Engineer: What stands out in this site is a tryptophan on a target helix, a broad aromatic surface that few other residues offer. The target is a heme-binding protein from Enterococcus, and the binder is an 88-residue miniprotein. These are the two sequences.
Target: MLLQKDNVELEKLLQLEQELQFETFDSEIAFKIAEEIKNSVSAQNLSSVGIQIYFENKVVLHYLMVGRKESPWLARKTKTVMDSGHSSLYTFYMKAVNPTFVEWEKTDEYAICGGGFPIFQNNQLKGAICVSGLDHLADHELIIAALTKLLQKG
Starting binder: MKSFEELVKEFIEYLRKNGFEIKDVIEIEFLENSAQIKFSKDDKEFSIYLVLEDRELQVSEEYAENEKLQKVVEEFMKKNGLKLAPEY

Predicted complex (target, then binder):
């Protein structure tokens, strides 16, 4: 049984997945997303992050800010998004009622936490945008802020 | 119930009493009631995130290798009803 506050968060996440879709996506767009995330982290003086963007069956960007060590969490977040079809934060809340995500959490292959967000084109899952290195909610919000800015809708 | 600011001050107090030097406290601008707390001891650097909404502290890998820090964090969490979050 989901708590009322968790239902509110899940509805927000699903709305973001619908709103933050791409008409086009390529390595130039991936670079701009990564740059915006990096600049946000630097501007706030936060600790460095790792960024991984997966699109059409390949990693098109893997970027570790200065001082950030390689982390298994970027690959785990990517797999979580691709196999669930949702943000990795969605799976974090949904594990309360979905035993599949509870089982995934027990593995070293998945990440049932924020910091991964799907790339959708015309409601088709095409990839994942992932951040690792901060609190999992902060990792998630870095992505949302970058996409909101870059996809600006009036 | 303690405000986020009171929780941060208390955590800093716990760290200082146990020989940790506070390096920075950075409020995360897009996440309300959250901060990264950077601190050090014996030339080792540590970082912990306090996020009130989750009632969690996220720790770095260095946490697992420092028994004094573990004890400090466990006391703070128990007193304030917080949970430990793994490194993500």
């Amino acid at each position: 049984m989901l708590l009322q506050k968790d239902n509110v968060e899940l509805e927000k996440l699903l709305q973001l997945e619908q709103e933050l879709q791409f008409e086009t996506f390529d390595s130039e767009i991936a670079f701009k997303i990564a740059e915006e995330i990096k600049n946000s982290v630097s501007a706030q003086n936060l600790s460095s992050v790792g960024i991984q963007i997966y699109f059409e069956n390949k990693v098109v960007l893997h970027y570790l800010m200065v001082g950030r060590k390689e982390s298994p969490w970027l690959a785990r977040k990517t797999k979580t998004v691709m196999d669930s079809g949702h943000s990795s934060l969605y799976t974090f809340y949904m594990k309360a009622v979905n035993p599949t995500f509870v089982e995934w959490e027990k593995t070293d292959e998945y990440a049932i936490c924020g910091g991964g967000f799907p790339i959708f084109q015309n409601n088709q899952l095409k990839g994942a945008i992932c951040v690792s290195g901060l609190d999992h909610l902060a990792d998630h919000e870095l992505i949302i802020a970058a996409l909101t800015k870059l996809l600006q809708k009036g | 119930m303690k405000s986020f600011e009171e929780l941060v001050k208390e955590f800093i107090e716990y760290l200082r009493k146990n020989g940790f030097e506070i390096k920075d406290v950075i409020e995360i601008e897009f996440l309300e009631n959250s901060a990264q707390i950077k601190f050090s001891k014996d030339d080792k650097e540590f970082s912990i995130y306090l996020v009130l909404e989750d009632r969690e502290l996220q720790v770095s890998e260095e946490y697992a290798e420092n028994e004094k820090l573990q004890k400090v964090v466990e006391e703070f969490m128990k007193k304030n009803g917080l949970k430990l979050a793994p490194e993500y």

Analyst: That tryptophan is W73, and the binder reaches it through its C-terminal loop, at E87 and Y88. Elsewhere, binder I26, I28, F30 and L31 cover target L46, L137, A138 and L142, while binder Q36 and K38 hydrogen-bond around target N45 and S47. Structures and outcomes alike are computed: each change is judged by a structure-prediction model's confidence in the interface, not by a lab measurement.

Engineer: Take E56D first, on strand 4 of the binder. Does it damage the interface with the target?

Analyst: No, it likely benefits binding. E56 lies close to the target's D135, acid near acid, and D56 keeps that unfavourable pairing. Binder Q58 also loses its hydrogen bond to the backbone of D135. The contacts therefore don't explain the predicted gain. E56D joins the reference.

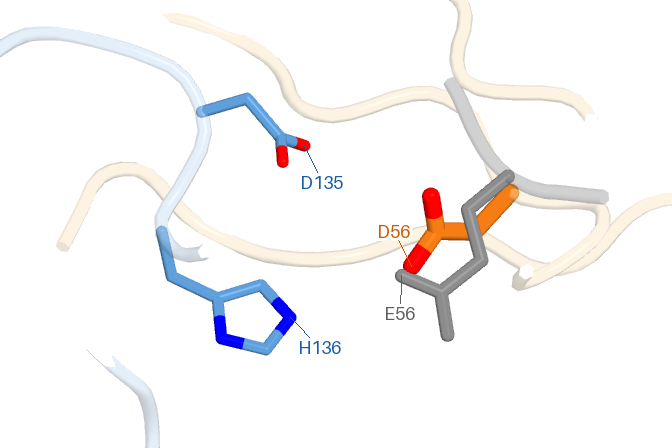
E56D, with the old side chain in gray, the new one in orange and target residues D135 and H136 in blue. Each close-up shows one of several predicted models, with close polar atoms joined by dashes; the description keeps to bonds found in a majority of the models.

Engineer: Next is D54N/E87K, two loop changes. Is the interaction with the target likely to be reinforced?

Analyst: Yes, likely reinforced. D54 hydrogen-bonds to target H136 and sits near the acidic D135; N54 only grazes K5, Y93 and L137. E87 has a salt bridge with target R68 and a backbone hydrogen bond to W73, whereas K87 makes just light contact with W73. Binder F30 gains L46 and L134. Removing a negative charge near D135 may help, but the pair can't be split. Both changes carry forward.

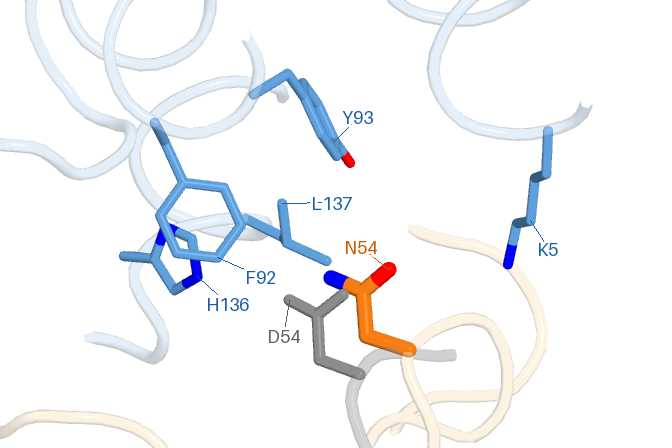
D54N beside target residues K5, F92, Y93, H136 and L137.

Engineer: Is the E53D variant, in the neighbouring loop, a stronger or weaker binder than the reference?

Analyst: Weaker, by a wide margin in the prediction. E53 has only slight contact with target K5. D53 gains a backbone hydrogen bond to K5, while binder F30 loses its packing on L134. An extra bond alongside so large a drop means the contacts don't account for the result. The reference keeps E53.

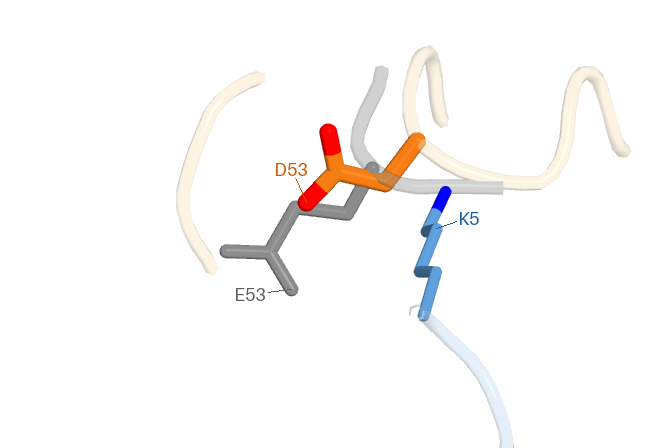
E53D beside target residue K5.

Engineer: And K87Y/Y88I, which moves the aromatic one place along the C-terminal loop? Is it expected to keep, gain or lose binding?

Analyst: It is likely to lose binding, and heavily. Y87 does pack against target W73 and C113, but I88 has no steady contact, where Y88 covers W73, C113 and H136. Binder F30 also comes away from L46, L134 and A138. The emptied position 88 is probably part of the problem, though the two changes come together. Neither is kept.

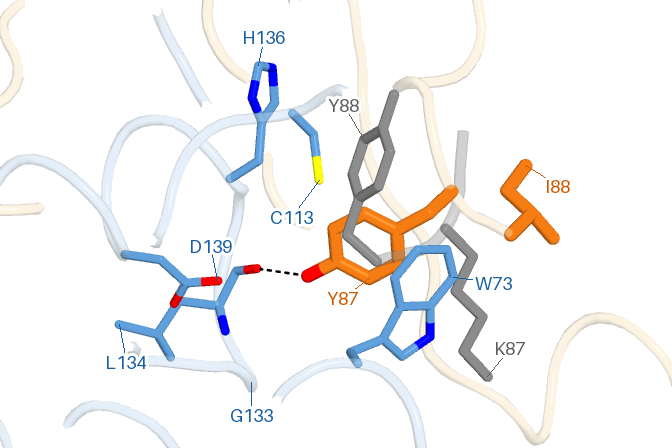
K87Y and Y88I beside target residues W73, C113, G133, L134, H136 and D139.

Engineer: Would the E27L/I28V variant outcompete the reference for the target?

Analyst: No, plausibly it would lose by a large margin. In the reference, E27 on strand 1 makes a backbone hydrogen bond to target Q44, and I28 packs against L46. The model can't place the variant with confidence, so its new contacts can't be read. Valine is smaller than isoleucine and may cover L46 less well, but E27L could equally be to blame. The reference stands.

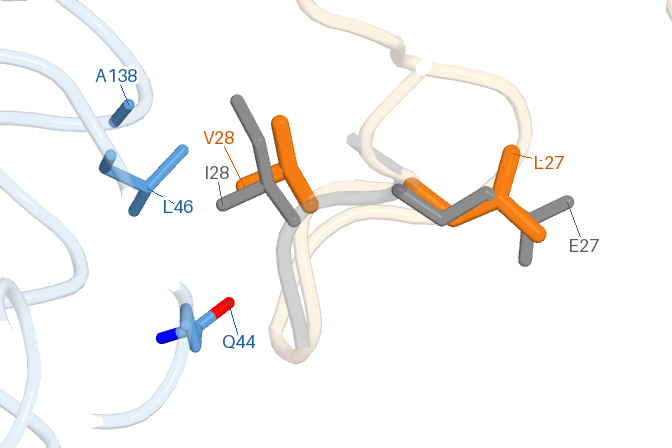
E27L and I28V beside target residues Q44, L46 and A138.

Engineer: Does I28T/L31T/Y88K damage the interface?

Analyst: Yes, binding likely suffers badly. I28 covers target L46, L31 covers L137 and A138, and Y88 lies against W73, C113 and H136. No trustworthy pose emerges for the variant. Two threonines put polar groups where the target is greasy, a plausible cause, though Y88K changes alongside them. The reference is unchanged.

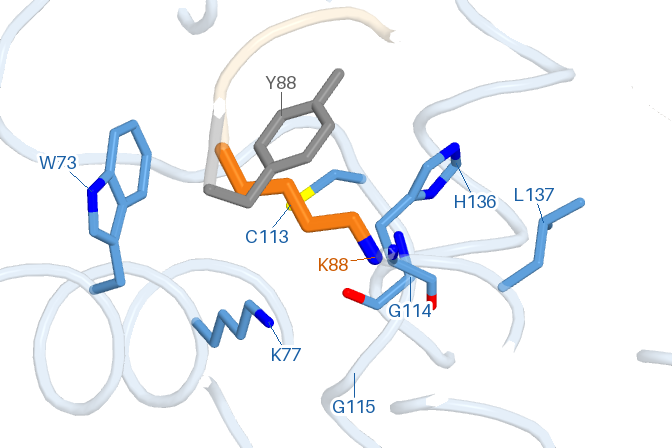
Y88K beside target residues W73, K77, C113, G114, G115, H136 and L137.

Engineer: Is the interaction likely to be reinforced by E29L/L31R/N54V, all in loops?

Analyst: No, likely undermined, and severely. E29 packs on target Q44 and bonds to it through its backbone; L31 sits on L137 and A138; N54 has only faint contacts. The variant's position is too uncertain to interpret. Arginine's charge probably suits the L137 and A138 surface poorly, but three changes at once leave the blame shared. None is adopted.

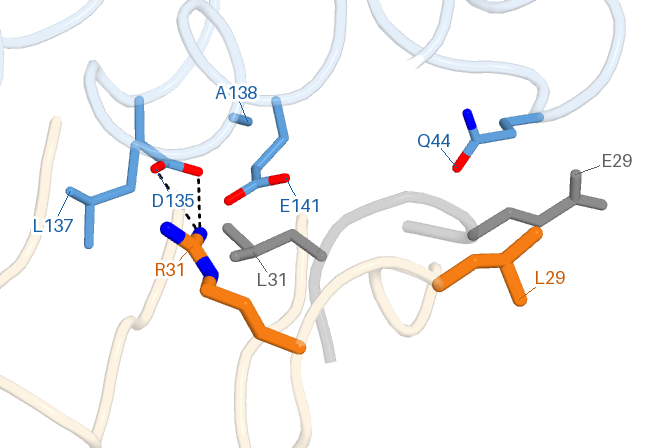
E29L and L31R beside target residues Q44, D135, L137, A138 and E141.

Engineer: Q36V stands alone, on strand 2. Is it a stronger or weaker binder than the reference?

Analyst: Weaker, and the predicted drop is large. The Q36 side chain hydrogen-bonds to both the side chain and the backbone of target S47, and it packs on L46. Valine can't hydrogen-bond through its side chain, which likely explains the loss, although the model offers no reliable pose to confirm it. Q36 stays.

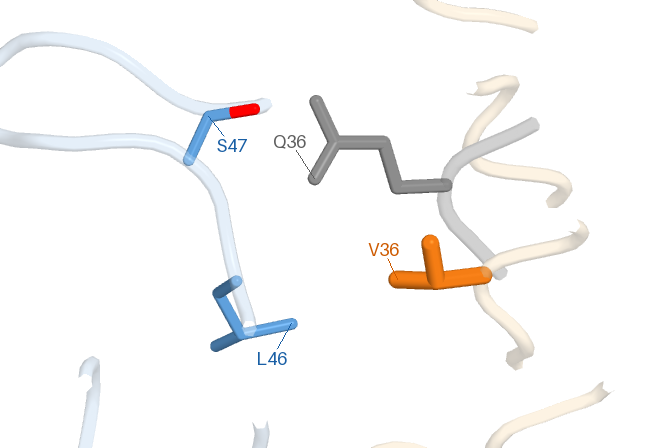
Q36V beside target residues L46 and S47.

Engineer: What about I28F/L31Y, two larger aromatic side chains? Is binding expected to be kept, gained or lost?

Analyst: Likely lost, by a wide margin. I28 packs on target L46, and L31 on L137 and A138. The prediction finds no dependable arrangement for the aromatic pair. Their extra bulk may not fit where the aliphatic side chains do, but which one matters more is unknown. The reference keeps I28 and L31.

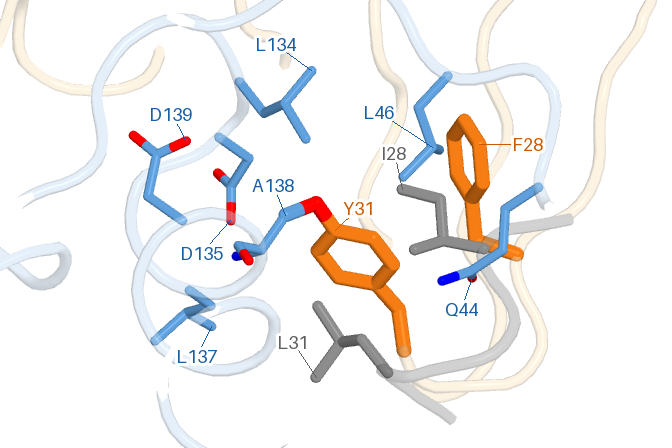
I28F and L31Y beside target residues Q44, L46, L134, D135, L137, A138 and D139.

Engineer: Would D24Q/I26L/L31M, which keeps two of its three positions hydrophobic, outcompete the reference?

Analyst: No, plausibly it would lose, and by a lot. D24 only brushes target N45, while I26 packs on Q44, N45 and L46, and L31 on L137 and A138. The variant's binding position is left unresolved. Greasy character alone seems not to be enough, so side-chain shape may matter at I26, L31 or both. Nothing carries forward.

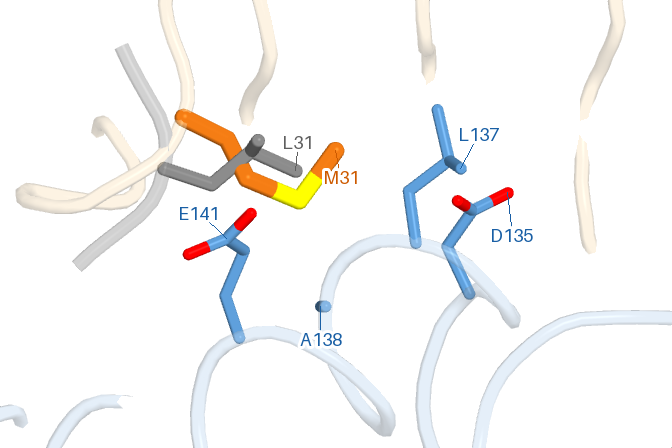
L31M beside target residues D135, L137, A138 and E141.

Engineer: I26M tests that first strand position by itself. Does it damage the interface?

Analyst: Yes, binding likely suffers, and greatly. I26 packs on target Q44, N45 and L46. With methionine the model gives no clear pose. Methionine is also hydrophobic, but it is longer and unbranched, so the branched shape of isoleucine probably matters here. As a single change, this points to position 26 itself. I26 remains.

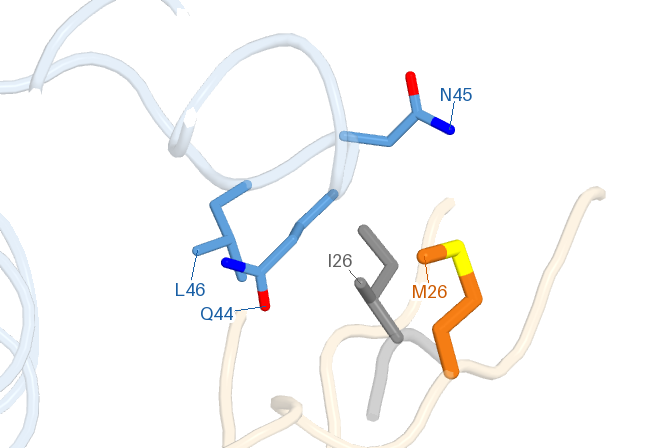
I26M beside target residues Q44, N45 and L46.

Engineer: Is the interaction likely to be reinforced by F30W/Y88D?

Analyst: No, likely undermined by a wide margin. F30 spreads over target L46, L134, A138, E141 and L142, and Y88 over W73, C113 and H136. The variant has no pose firm enough to read. Tryptophan may be too bulky at 30, and aspartate gives up the aromatic surface at 88, but the two can't be separated. The reference holds.

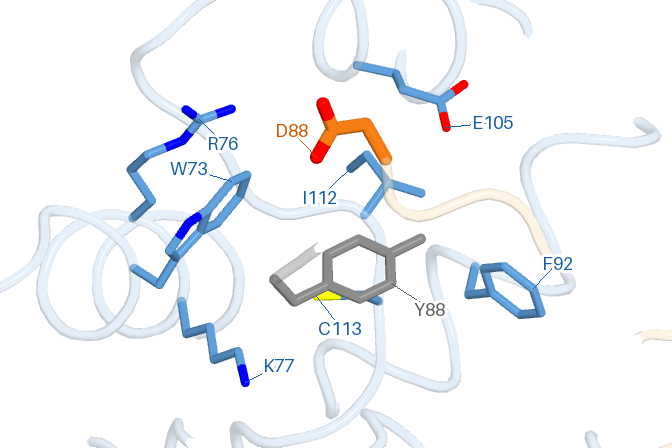
Y88D beside target residues W73, R76, K77, F92, E105, I112 and C113.

Engineer: Is the L31I/S47N variant stronger or weaker than the reference?

Analyst: Weaker, with a large predicted drop. L31 packs on target L137 and A138; the binder's own S47, on strand 3, only skims the target's S47. The model again can't settle the complex. Isoleucine is as greasy as leucine but branches differently, which may spoil the fit, though S47N is a possible cause too. Neither change is retained.

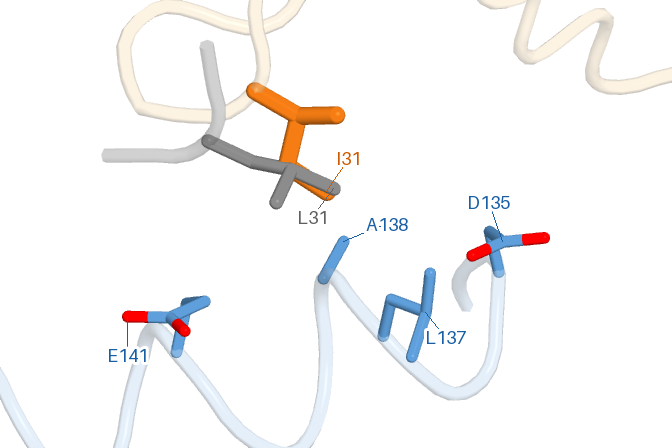
L31I beside target residues D135, L137, A138 and E141.

Engineer: K38L is another lone change on strand 2. Is it expected to keep, gain or lose binding?

Analyst: It is likely to lose binding, and by a lot. The K38 side chain hydrogen-bonds to the backbone of target N45. Leucine can't make that bond, a likely reason for the fall, even without a confident pose to compare. K38 stays.

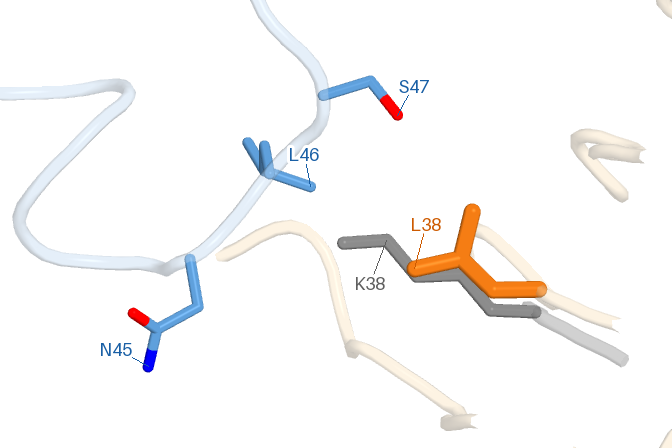
K38L beside target residues N45, L46 and S47.

Engineer: Would F30V/Q58T outcompete the reference?

Analyst: Yes, plausibly it would. V30 keeps target E141 and L142 but gives up L46, L134 and A138, while binder I28 picks up A138. Q58 hydrogen-bonds to the backbone of L134 and H136; T58 instead hydrogen-bonds to D135 and still packs on it. The smaller side chains may ease the fit, but the credit belongs to the pair. Both changes enter the reference.

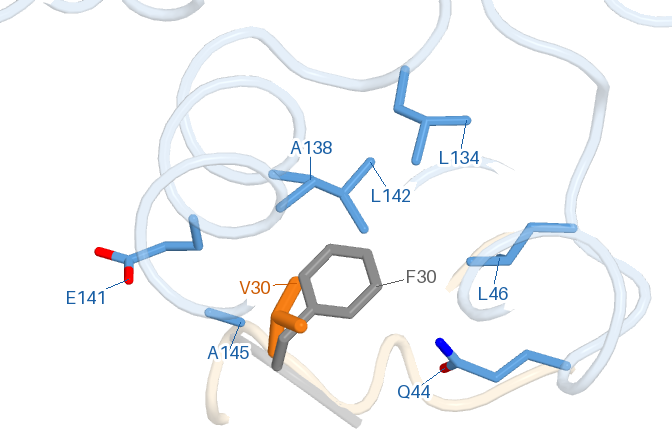
F30V beside target residues Q44, L46, L134, A138, E141, L142 and A145.

Engineer: Does Y49N/E53Y/Y88S damage the interface?

Analyst: No, it likely benefits binding. Y49 packs on target L134 and D135, which N49 only grazes. E53 sits near E9, like charges together; Y53 packs on K5 instead. S88 gives up W73 but makes backbone hydrogen bonds to K77 and S132 and packs on C113 and H136. Replacing the acid near E9 may help, though no single change can claim the gain. All three carry forward.

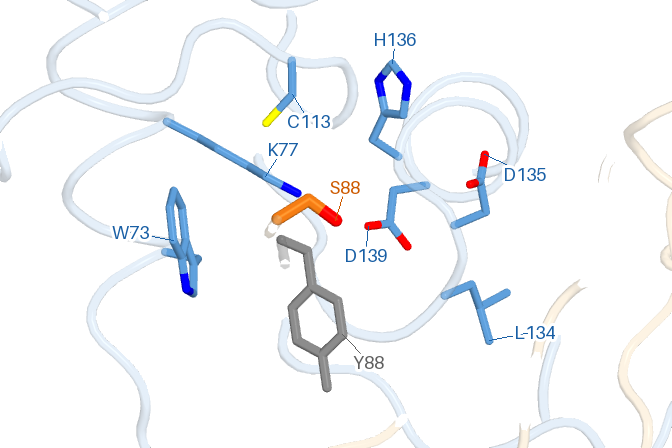
Y88S beside target residues W73, K77, C113, L134, D135, H136 and D139.

Engineer: Is the interaction likely to be reinforced by T58Y/L82F?

Analyst: No, likely undermined, and strongly. T58 hydrogen-bonds to target D135 and packs on it; Y58 shifts to L137 and loses both. Position 82 has no steady target contact before or after. Binder S88 also loses C113. The lost D135 contacts probably contribute, but L82F isn't ruled out. The reference is unchanged.

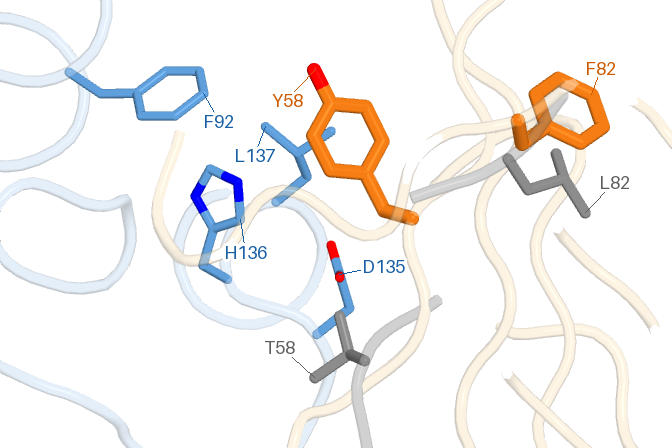
T58Y and L82F beside target residues F92, D135, H136 and L137.

Engineer: Which design finishes as the overall best?

Analyst: The Y49N/E53Y/Y88S variant, which also carries E56D, D54N/E87K and F30V/Q58T. It is predicted to be far better than the start, with a confidently modelled interface.
Final binder: MKSFEELVKEFIEYLRKNGFEIKDVIEIEVLENSAQIKFSKDDKEFSINLVLYNRDLTVSEEYAENEKLQKVVEEFMKKNGLKLAPKS

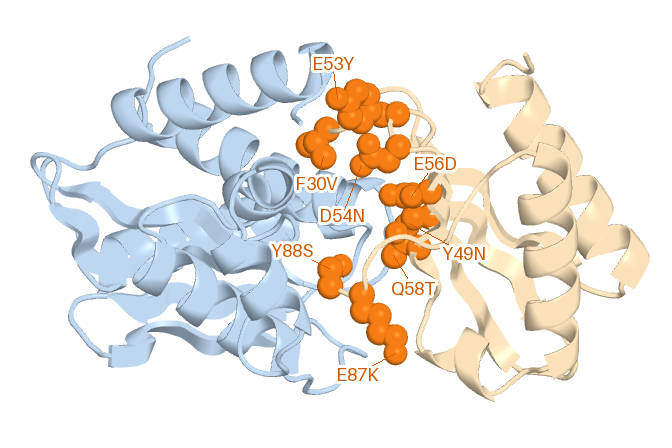
The whole final complex, with the target in pale blue, the binder in pale orange and the side chains that differ from the start as orange spheres.

Engineer: So what does this target want from a binder?

Analyst: The predictions favor isoleucine at 26, against target Q44, N45 and L46; methionine alone fails there. They favor side chains that hydrogen-bond at 36 and 38, to reach S47 and the backbone of N45, since Q36V and K38L each fail alone. Isoleucine at 28 and leucine at 31 look worth keeping over L46, L137 and A138: polar, charged, aromatic and even other aliphatic replacements all do badly, though always in company.

Near D135, a small hydrogen-bonding threonine at 58 looks better than tyrosine, and aspartate at 56 is favored on its own, for reasons the contacts leave open. At 53, tyrosine over K5 is part of a gain, while aspartate alone fails. At 30, valine appears in a gain and tryptophan in a loss. By W73, lysine at 87 and serine at 88 belong to successful combinations; isoleucine, lysine and aspartate at 88 belong to failed ones.

What to avoid, then, is trading away the hydrogen bonds to N45 and S47, or reshaping the greasy contacts at 26, 28 and 31. All of this is what the model expects; whether any of these designs binds is still unknown.